Engineer: The target is a DUF309 domain-containing protein from Ignavibacteria.

Target sequence: MNFQDELLKGVALFNDHEFFQAHDVFEDIWMECKNEEKLFFQGMVQISVGCFHAISGNMRGANSQLEKGIEKLKKFSPLHRKIDLKSLIIDINVLSLEVKKQINDKVGIGYESFPKIKLNLS

Starting nanobody, numbered sequentially along the chain: QVQLQESGGGLVQAGGSLRLSCAASGSTFNILLMGWYRQAPGKLRELVAAISSDGSTKYADSVKGRFTISRDNAKNTVYLQMNSLKAEDTAVYYCNAGKKEDGTLNAYWGQGTQVTVSS

Predicted starting complex, target first:
Amino acid sequence: MNFQDELLKGVALFNDHEFFQAHDVFEDIWMECKNEEKLFFQGMVQISVGCFHAISGNMRGANSQLEKGIEKLKKFSPLHRKIDLKSLIIDINVLSLEVKKQINDKVGIGYESFPKIKLNLS
Amino acid sequence: QVQLQESGGGLVQAGGSLRLSCAASGSTFNILLMGWYRQAPGKLRELVAAISSDGSTKYADSVKGRFTISRDNAKNTVYLQMNSLKAEDTAVYYCNAGKKEDGTLNAYWGQGTQVTVSS
Repeated sequence: MNFQDELLKGVALFNDHEFFQAHDVFEDIWMECKNEEKLFFQGMVQISVGCFHAISGNMRGANSQLEKGIEKLKKFSPLHRKIDLKSLIIDINVLSLEVKKQINDKVGIGYESFPKIKLNLS
Repeated sequence: QVQLQESGGGLVQAGGSLRLSCAASGSTFNILLMGWYRQAPGKLRELVAAISSDGSTKYADSVKGRFTISRDNAKNTVYLQMNSLKAEDTAVYYCNAGKKEDGTLNAYWGQGTQVTVSS
């Protein structure tokens, strides 16, 4: 089953910081896909939920989801379904460090610290 | 525990260059991510650049093409080459390291070094 159009919809939402809607799209794909693709999309769901919690101020929830998501996504590095996972993993690790600091410091997280999903379109 | 020591800050004219260094010491095993943040008065601390142990990099849009991050894994040292400096680059620059410990990425921060860009 080919979910590439739905994946691109989720990517666009994610990159616009519409993390809740992005997670819905990835979750719909996750429910329909099989085998190793199920692990990949579960990771995408978890990263989206983590980012949603981070932008919403729930830093402990964000931390938990980002850790779970990155462990799944790193198995598909460096490239999967045209997504540059090397780039995404560094972005997630940056946000994870910011989230951990915000648990104590409540300073807010700048948009530069949120991940972007880059597509390898070549 | 990891200790981070920044150096290389100072006063520089607009259009000039500076090179920041940050050396990690102590328990430096499994430092996966090193980077630079900056904070200007009245603003949030923001990412400038980060580099992972495999060489992958991330840059803030405001510094792309002007700043270059590099890393010497043997020395546990990260560098930030800052070219074409602008007044808006004036800030305290903080070194940061992410160390993987028991499945968790733990953050370590330096004391900061002042960069002041004058016209």

Analyst: All structures and outcomes here are computed predictions, with no binding measurements behind them.

Engineer: The first trial is Gly98Ala, in the binder's CDR3, where the glycine just grazes target Leu97. What happens?

Analyst: Predicted binding is much weaker, and the nanobody has no reliable placement on the target. There may be no room for even a methyl group, or the loop may need a backbone shape that only glycine adopts easily.

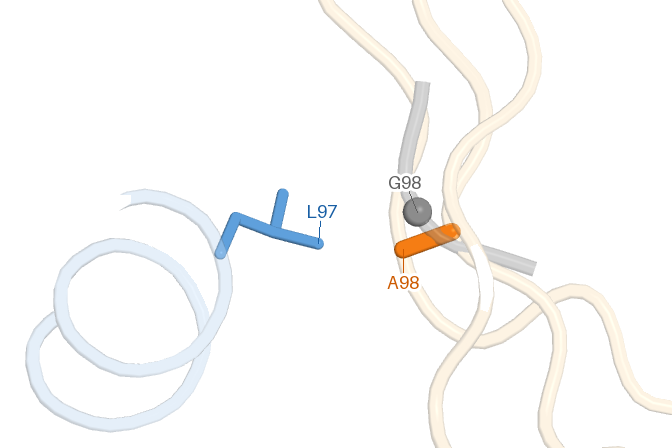
Gly98Ala beside target Leu97, with the old side chain gray, the new one orange and target residues blue. In every panel, a dashed line is a polar contact in that particular model; some don't hold up in repeat predictions, and the text doesn't count them.

Engineer: What about Gly98Val, at the same spot by target Leu97?

Analyst: It is expected to reduce affinity sharply, again leaving the binding arrangement uncertain. Valine is bulkier and more restrictive than alanine, so either explanation could still apply.

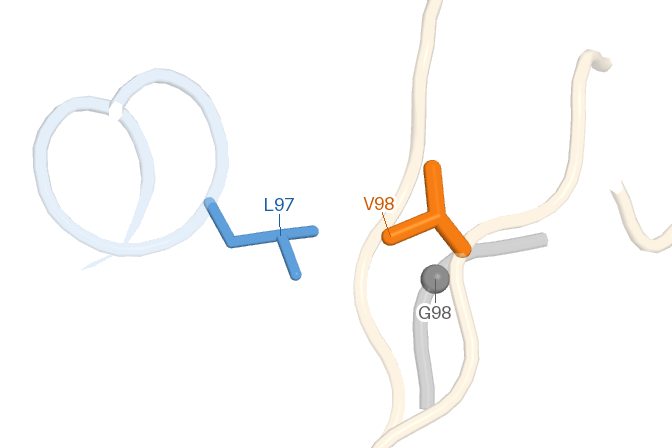
Gly98Val with target Leu97.

Engineer: Binder Ala107, in CDR3, rests against target Leu97. How does Ala107Phe fare?

Analyst: Predicted binding is far weaker, with no dependable complex. Phenylalanine suits a leucine neighbor chemically, but its ring probably overfills a space that a methyl group already spans.

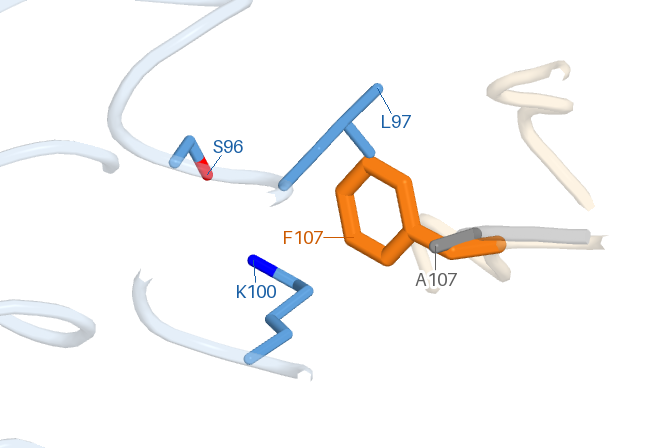
Ala107Phe, overlaid on the parent pose, with target Ser96, Leu97 and Lys100.

Engineer: Next, Asp54Tyr in CDR2 comes with Asn96Gln in CDR3. The aspartate brushes target Lys86, and the asparagine brushes target Leu97.

Analyst: Together they are expected to reduce affinity greatly, and no clear binding mode emerges. One removes a negative charge near a lysine, while the other lengthens a polar side chain beside a leucine. Either could be responsible.

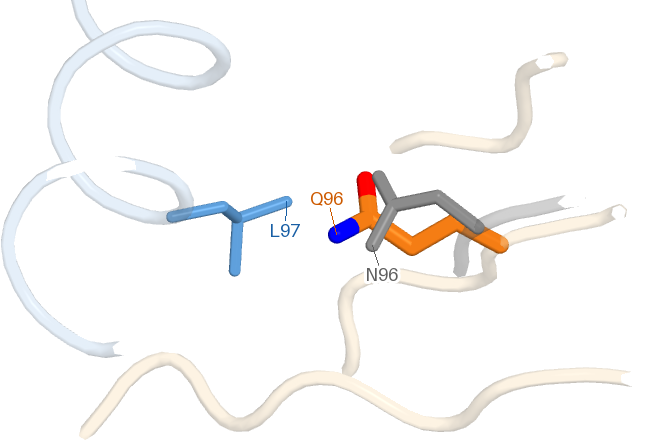
Asn96Gln with target Leu97.

Engineer: Binder Thr57, in CDR2, has only slight contact with target Ile90. What does Thr57Leu do?

Analyst: Predicted binding is about the same, so the parent sequence stays. Leucine also only skims Ile90, apparently adding little buried surface. Elsewhere, binder Asp61 is no longer close to the like-charged target Glu112, without evident benefit.

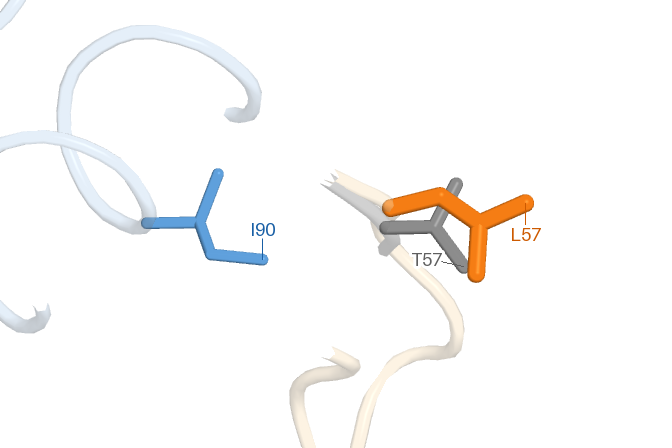
Thr57Leu with target Ile90.

Engineer: Now take Asn96Met with Leu105Thr, both in CDR3. The asparagine grazes target Leu97, while the leucine lies against target Asn93 and Leu97.

Analyst: Expected affinity is essentially unchanged, and neither mutation is kept. Met96 packs against Leu97. Thr105 gives up the leucine's packing but hydrogen bonds to target Glu67, and its backbone bonds to target Glu67 and Lys100. Binder Lys100 also gains a salt bridge to Glu67. These gains may merely offset the lost packing, since polar groups pay a price for shedding water.

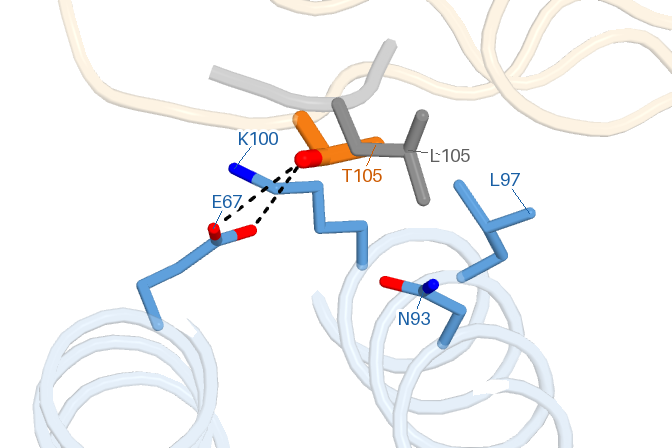
Leu105Thr with target Glu67, Asn93, Leu97 and Lys100.

Engineer: And Ile51Ser? That CDR2 isoleucine only just reaches target Ile90.

Analyst: Predicted binding holds level, so the mutation is not carried forward. Serine remains marginal to the interface, while neighboring binder Ser52 settles against Ile90. The isoleucine's bulk seems to contribute little to the contact.

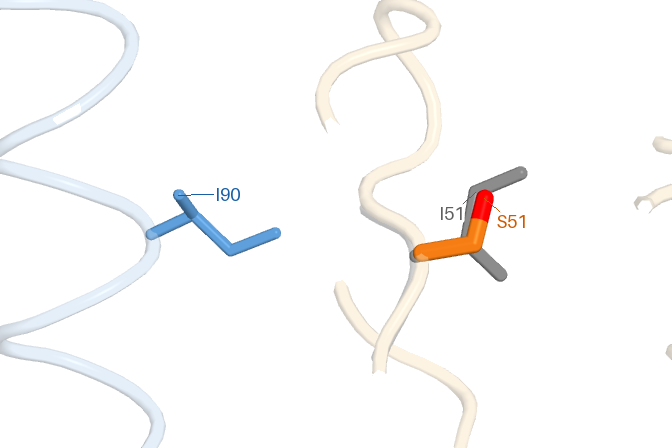
Ile51Ser with target Ile90.

Engineer: Ser52Gly and Lys58Tyr come together in CDR2. The serine skims target Ile90. The lysine lies against target Asp91 and Val94 and forms a salt bridge with Asp91.

Analyst: The pair is expected to reduce affinity substantially, and the docking becomes unreliable. Tyrosine cannot replace the positive charge facing Asp91, and glycine may loosen the loop, but this trial cannot separate those effects.

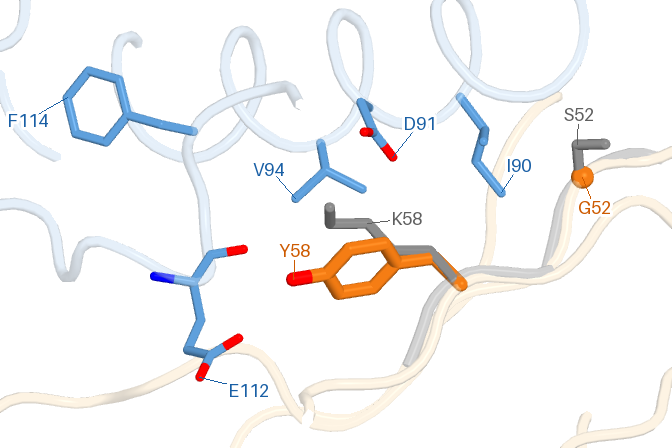
Lys58Tyr and Ser52Gly, overlaid on the parent pose, with target Ile90, Asp91, Val94, Glu112 and Phe114.

Engineer: In CDR1, what about Phe29Ser with Leu33Ile? The phenylalanine has no consistent target contact, while the leucine sits against target Ile90, Asn93, Val94 and Leu97.

Analyst: Predicted binding is stronger, and this becomes the parent sequence. Ser29 still makes no lasting contact, and Ile33 packs only against Asn93, so these contacts don't explain the gain. A change in loop shape is possible, but neither mutation can be credited alone.

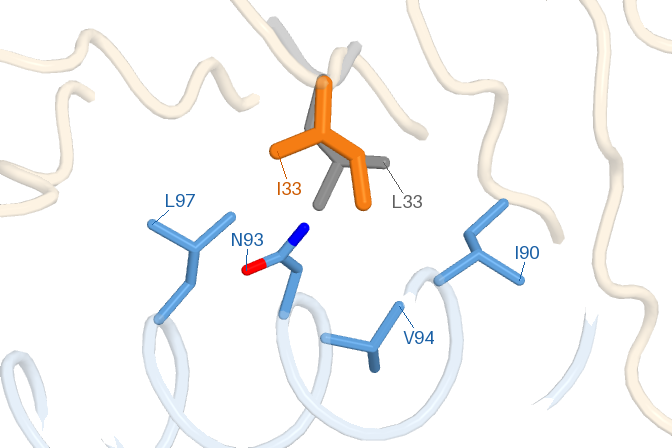
Leu33Ile with target Ile90, Asn93, Val94 and Leu97.

Engineer: Next is Asp54Gln with Leu105Val. Binder Asp54 brushes target Lys86. Binder Leu105 packs against target Asn93 and Leu97, and its backbone now hydrogen bonds to target Lys100.

Analyst: Predicted binding is much weaker, without a trustworthy pose. Valine may fall short of the surface leucine covers, and it lacks the hydroxyl that threonine offered target Glu67. Losing the charge at position 54 could also account for the result.

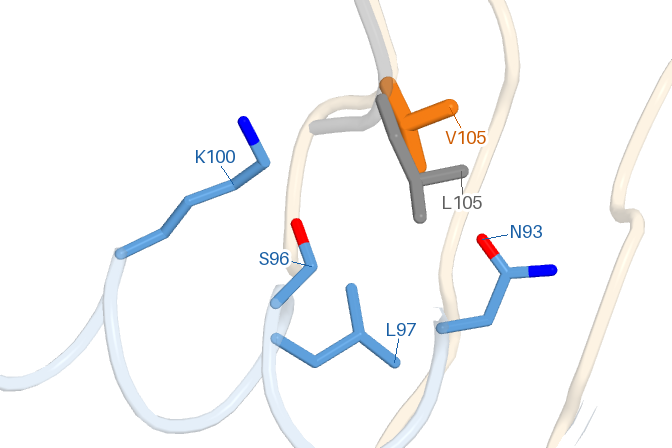
Leu105Val with target Asn93, Ser96, Leu97 and Lys100.

Engineer: Binder Ala107 still rests on target Leu97. How does Ala107Tyr turn out?

Analyst: It is expected to reduce affinity severely, and the nanobody finds no convincing position. With phenylalanine behaving the same way, ring size is a likelier cause than the hydroxyl.

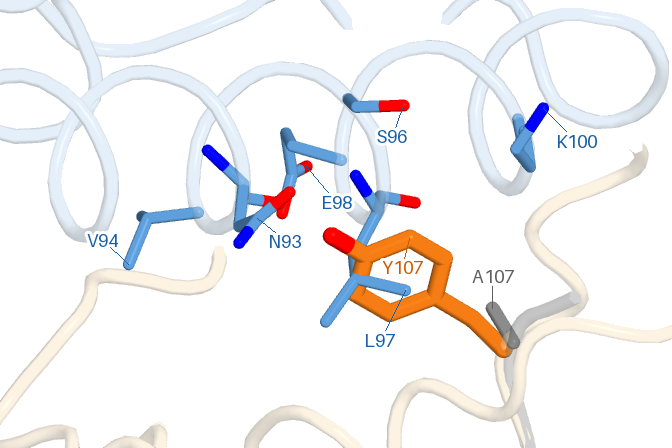
Ala107Tyr, overlaid on the parent pose, with target Asn93, Val94, Ser96, Leu97, Glu98 and Lys100.

Engineer: What about Thr104Ser in CDR3, where the threonine lightly touches target Glu67 and Lys100?

Analyst: Expected affinity hardly moves, and the parent sequence is retained. Serine keeps the same glancing contacts, suggesting that threonine's methyl group matters little. A hydrogen bond appears between binder Tyr37 and target Glu98, with no clear payoff.

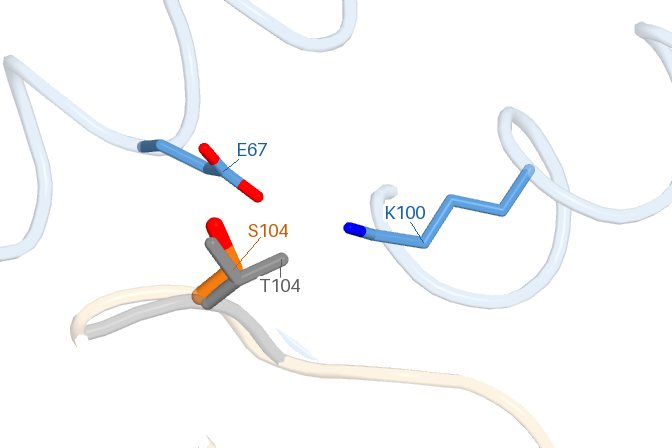
Thr104Ser with target Glu67 and Lys100.

Engineer: This trial combines Asp54Asn and Gly98Ala. The original residues graze target Lys86 and Leu97, respectively.

Analyst: Predicted binding is far weaker, with no well-defined complex. Gly98Ala did this by itself in the starting design, so it is the likelier cause. Position 54 has only changed alongside other mutations, leaving the importance of its charge unresolved.

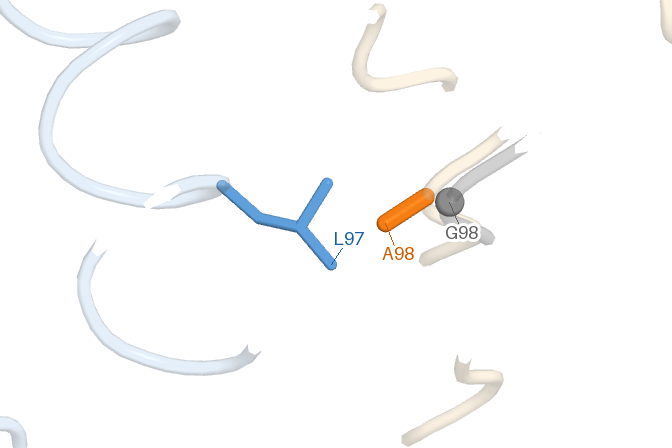
Gly98Ala, overlaid on the parent pose, with target Leu97.

Engineer: Then there is Ile33Val in CDR1 with Asn106Trp in CDR3. The isoleucine packs against target Asn93, and the asparagine brushes target Leu97 and Lys100.

Analyst: A large reduction in affinity is expected, and the placement is again doubtful. Valine may lose reach toward the helix, or tryptophan may crowd it, as the rings at neighboring position 107 seem to do.

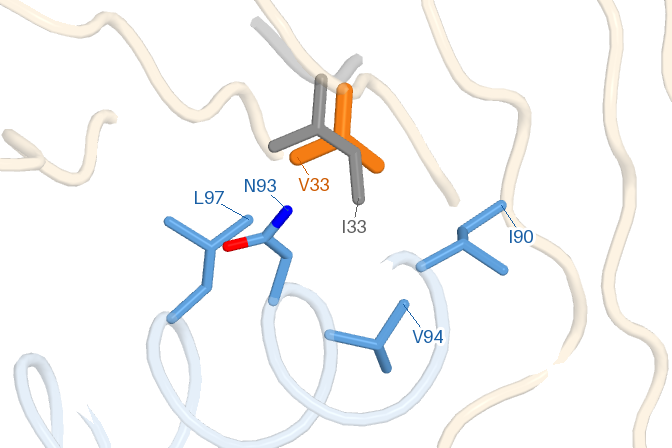
Ile33Val with target Ile90, Asn93, Val94 and Leu97.

Engineer: How does Asn96Val do alone? That CDR3 asparagine makes only faint contact with target Leu97.

Analyst: It is expected to enhance affinity and joins the parent sequence. Val96 packs against Leu97, although binder Arg45 loses a salt bridge to target Glu98. A compact nonpolar group probably suits the leucine better than an amide does. Methionine also made this contact, but its companion mutation may have masked any benefit.

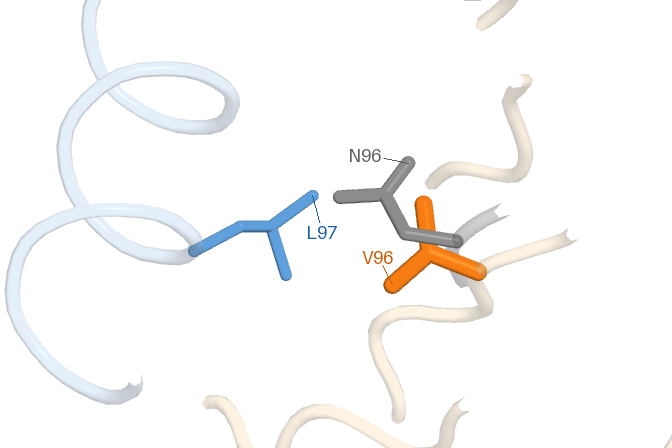
Asn96Val with target Leu97.

Engineer: Back in CDR2, binder Thr57 still skims target Ile90. What does Thr57Ile give?

Analyst: Predicted binding is stronger, so the parent sequence takes this mutation. Ile57 itself hardly touches Ile90. Elsewhere, binder Arg45 regains its salt bridge to target Glu98 and binder Trp109 packs against target Leu97, while binder Leu44 leaves target Val107. The effect looks indirect. Isoleucine keeps threonine's branching next to the backbone, which may support the local strand shape. Leucine lacks that branch and made no difference, though in an earlier parent sequence.

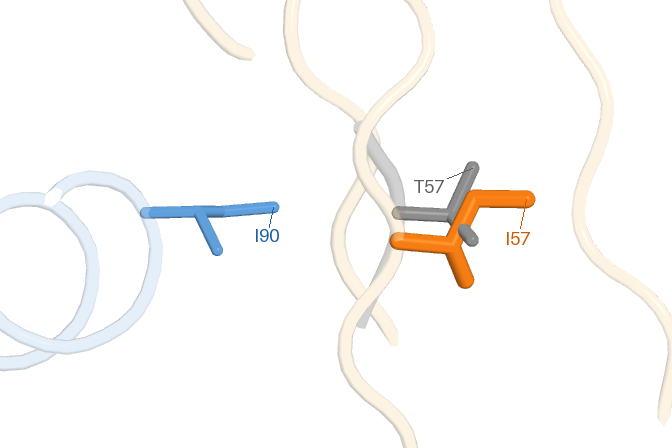
Thr57Ile with target Ile90.

Engineer: What about Lys58Tyr by itself? This CDR2 lysine packs against target Asp91 and Val94, forms a salt bridge with Asp91, and hydrogen bonds to the backbone of target Phe114.

Analyst: Predicted binding is much weaker, so lysine stays. Tyrosine loses those interactions and instead hydrogen bonds to the backbone of target Glu112. Binder Leu47 and Ala60 lose their packing on Glu112, and new contacts, such as binder Ile33 with target Val94, evidently fail to compensate. Lysine's charge and flexible reach appear to link the target's helix with the nearby stretch around Phe114. This mutation may also explain the earlier result with Ser52Gly.

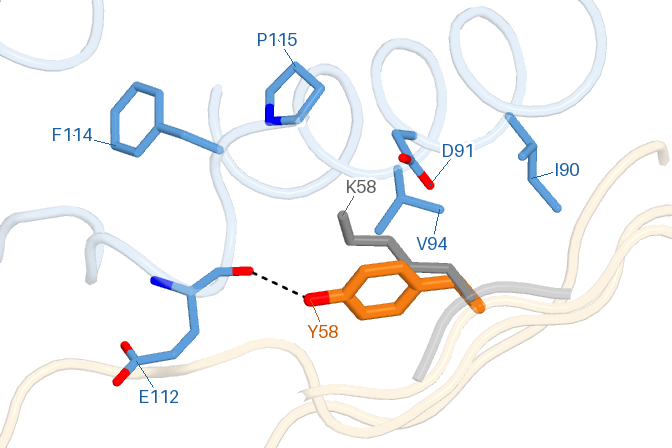
Lys58Tyr with target Ile90, Asp91, Val94, Glu112, Phe114 and Pro115.

Engineer: Which design is best overall?

Analyst: The one carrying Phe29Ser, Leu33Ile, Thr57Ile and Asn96Val. Its predicted binding is much stronger than that of the starting design, and its interface is modelled with confidence.

Final sequence: QVQLQESGGGLVQAGGSLRLSCAASGSTSNILIMGWYRQAPGKLRELVAAISSDGSIKYADSVKGRFTISRDNAKNTVYLQMNSLKAEDTAVYYCVAGKKEDGTLNAYWGQGTQVTVSS

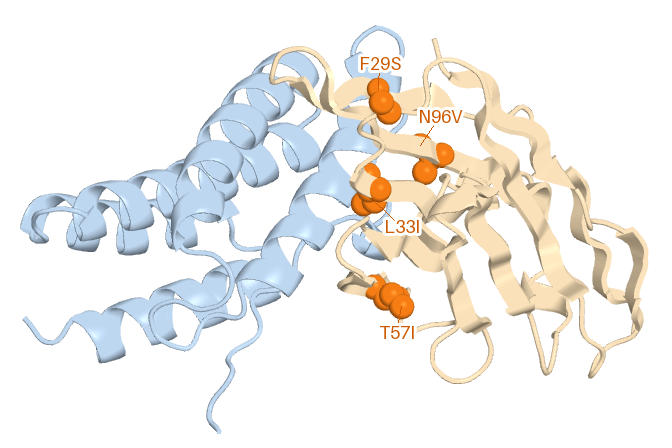
The final complex, with the target pale blue, the binder pale orange and side chains that differ from the start as orange spheres.

Engineer: What does this target want from a binder?

Analyst: The predictions favor close nonpolar packing along the helix bearing target Ile90, Asn93, Val94 and Leu97. Binder Ile33, Val96, Ala107 and Trp109 gather around Leu97, while binder Leu105 covers Asn93 and hydrogen bonds through its backbone to target Lys100. Position 96 favors a compact hydrophobic side chain, position 107 a small one, and position 98 glycine. Isoleucine is favored at 57, probably for indirect reasons.

Around that patch, the predictions favor positive side chains facing the target's acidic residues. Binder Lys58 pairs with target Asp91, binder Arg45 with target Glu98, and binder Lys100 with target Glu71, though only Lys58 is probed directly. The framework contributes too, with binder Tyr37 bonding to the backbone of target Val94, and binder Leu47 and Ala60 resting against target Glu112.

The clearest things to avoid are adding a side chain at binder position 98, placing an aromatic ring at 107, and trading Lys58 for tyrosine.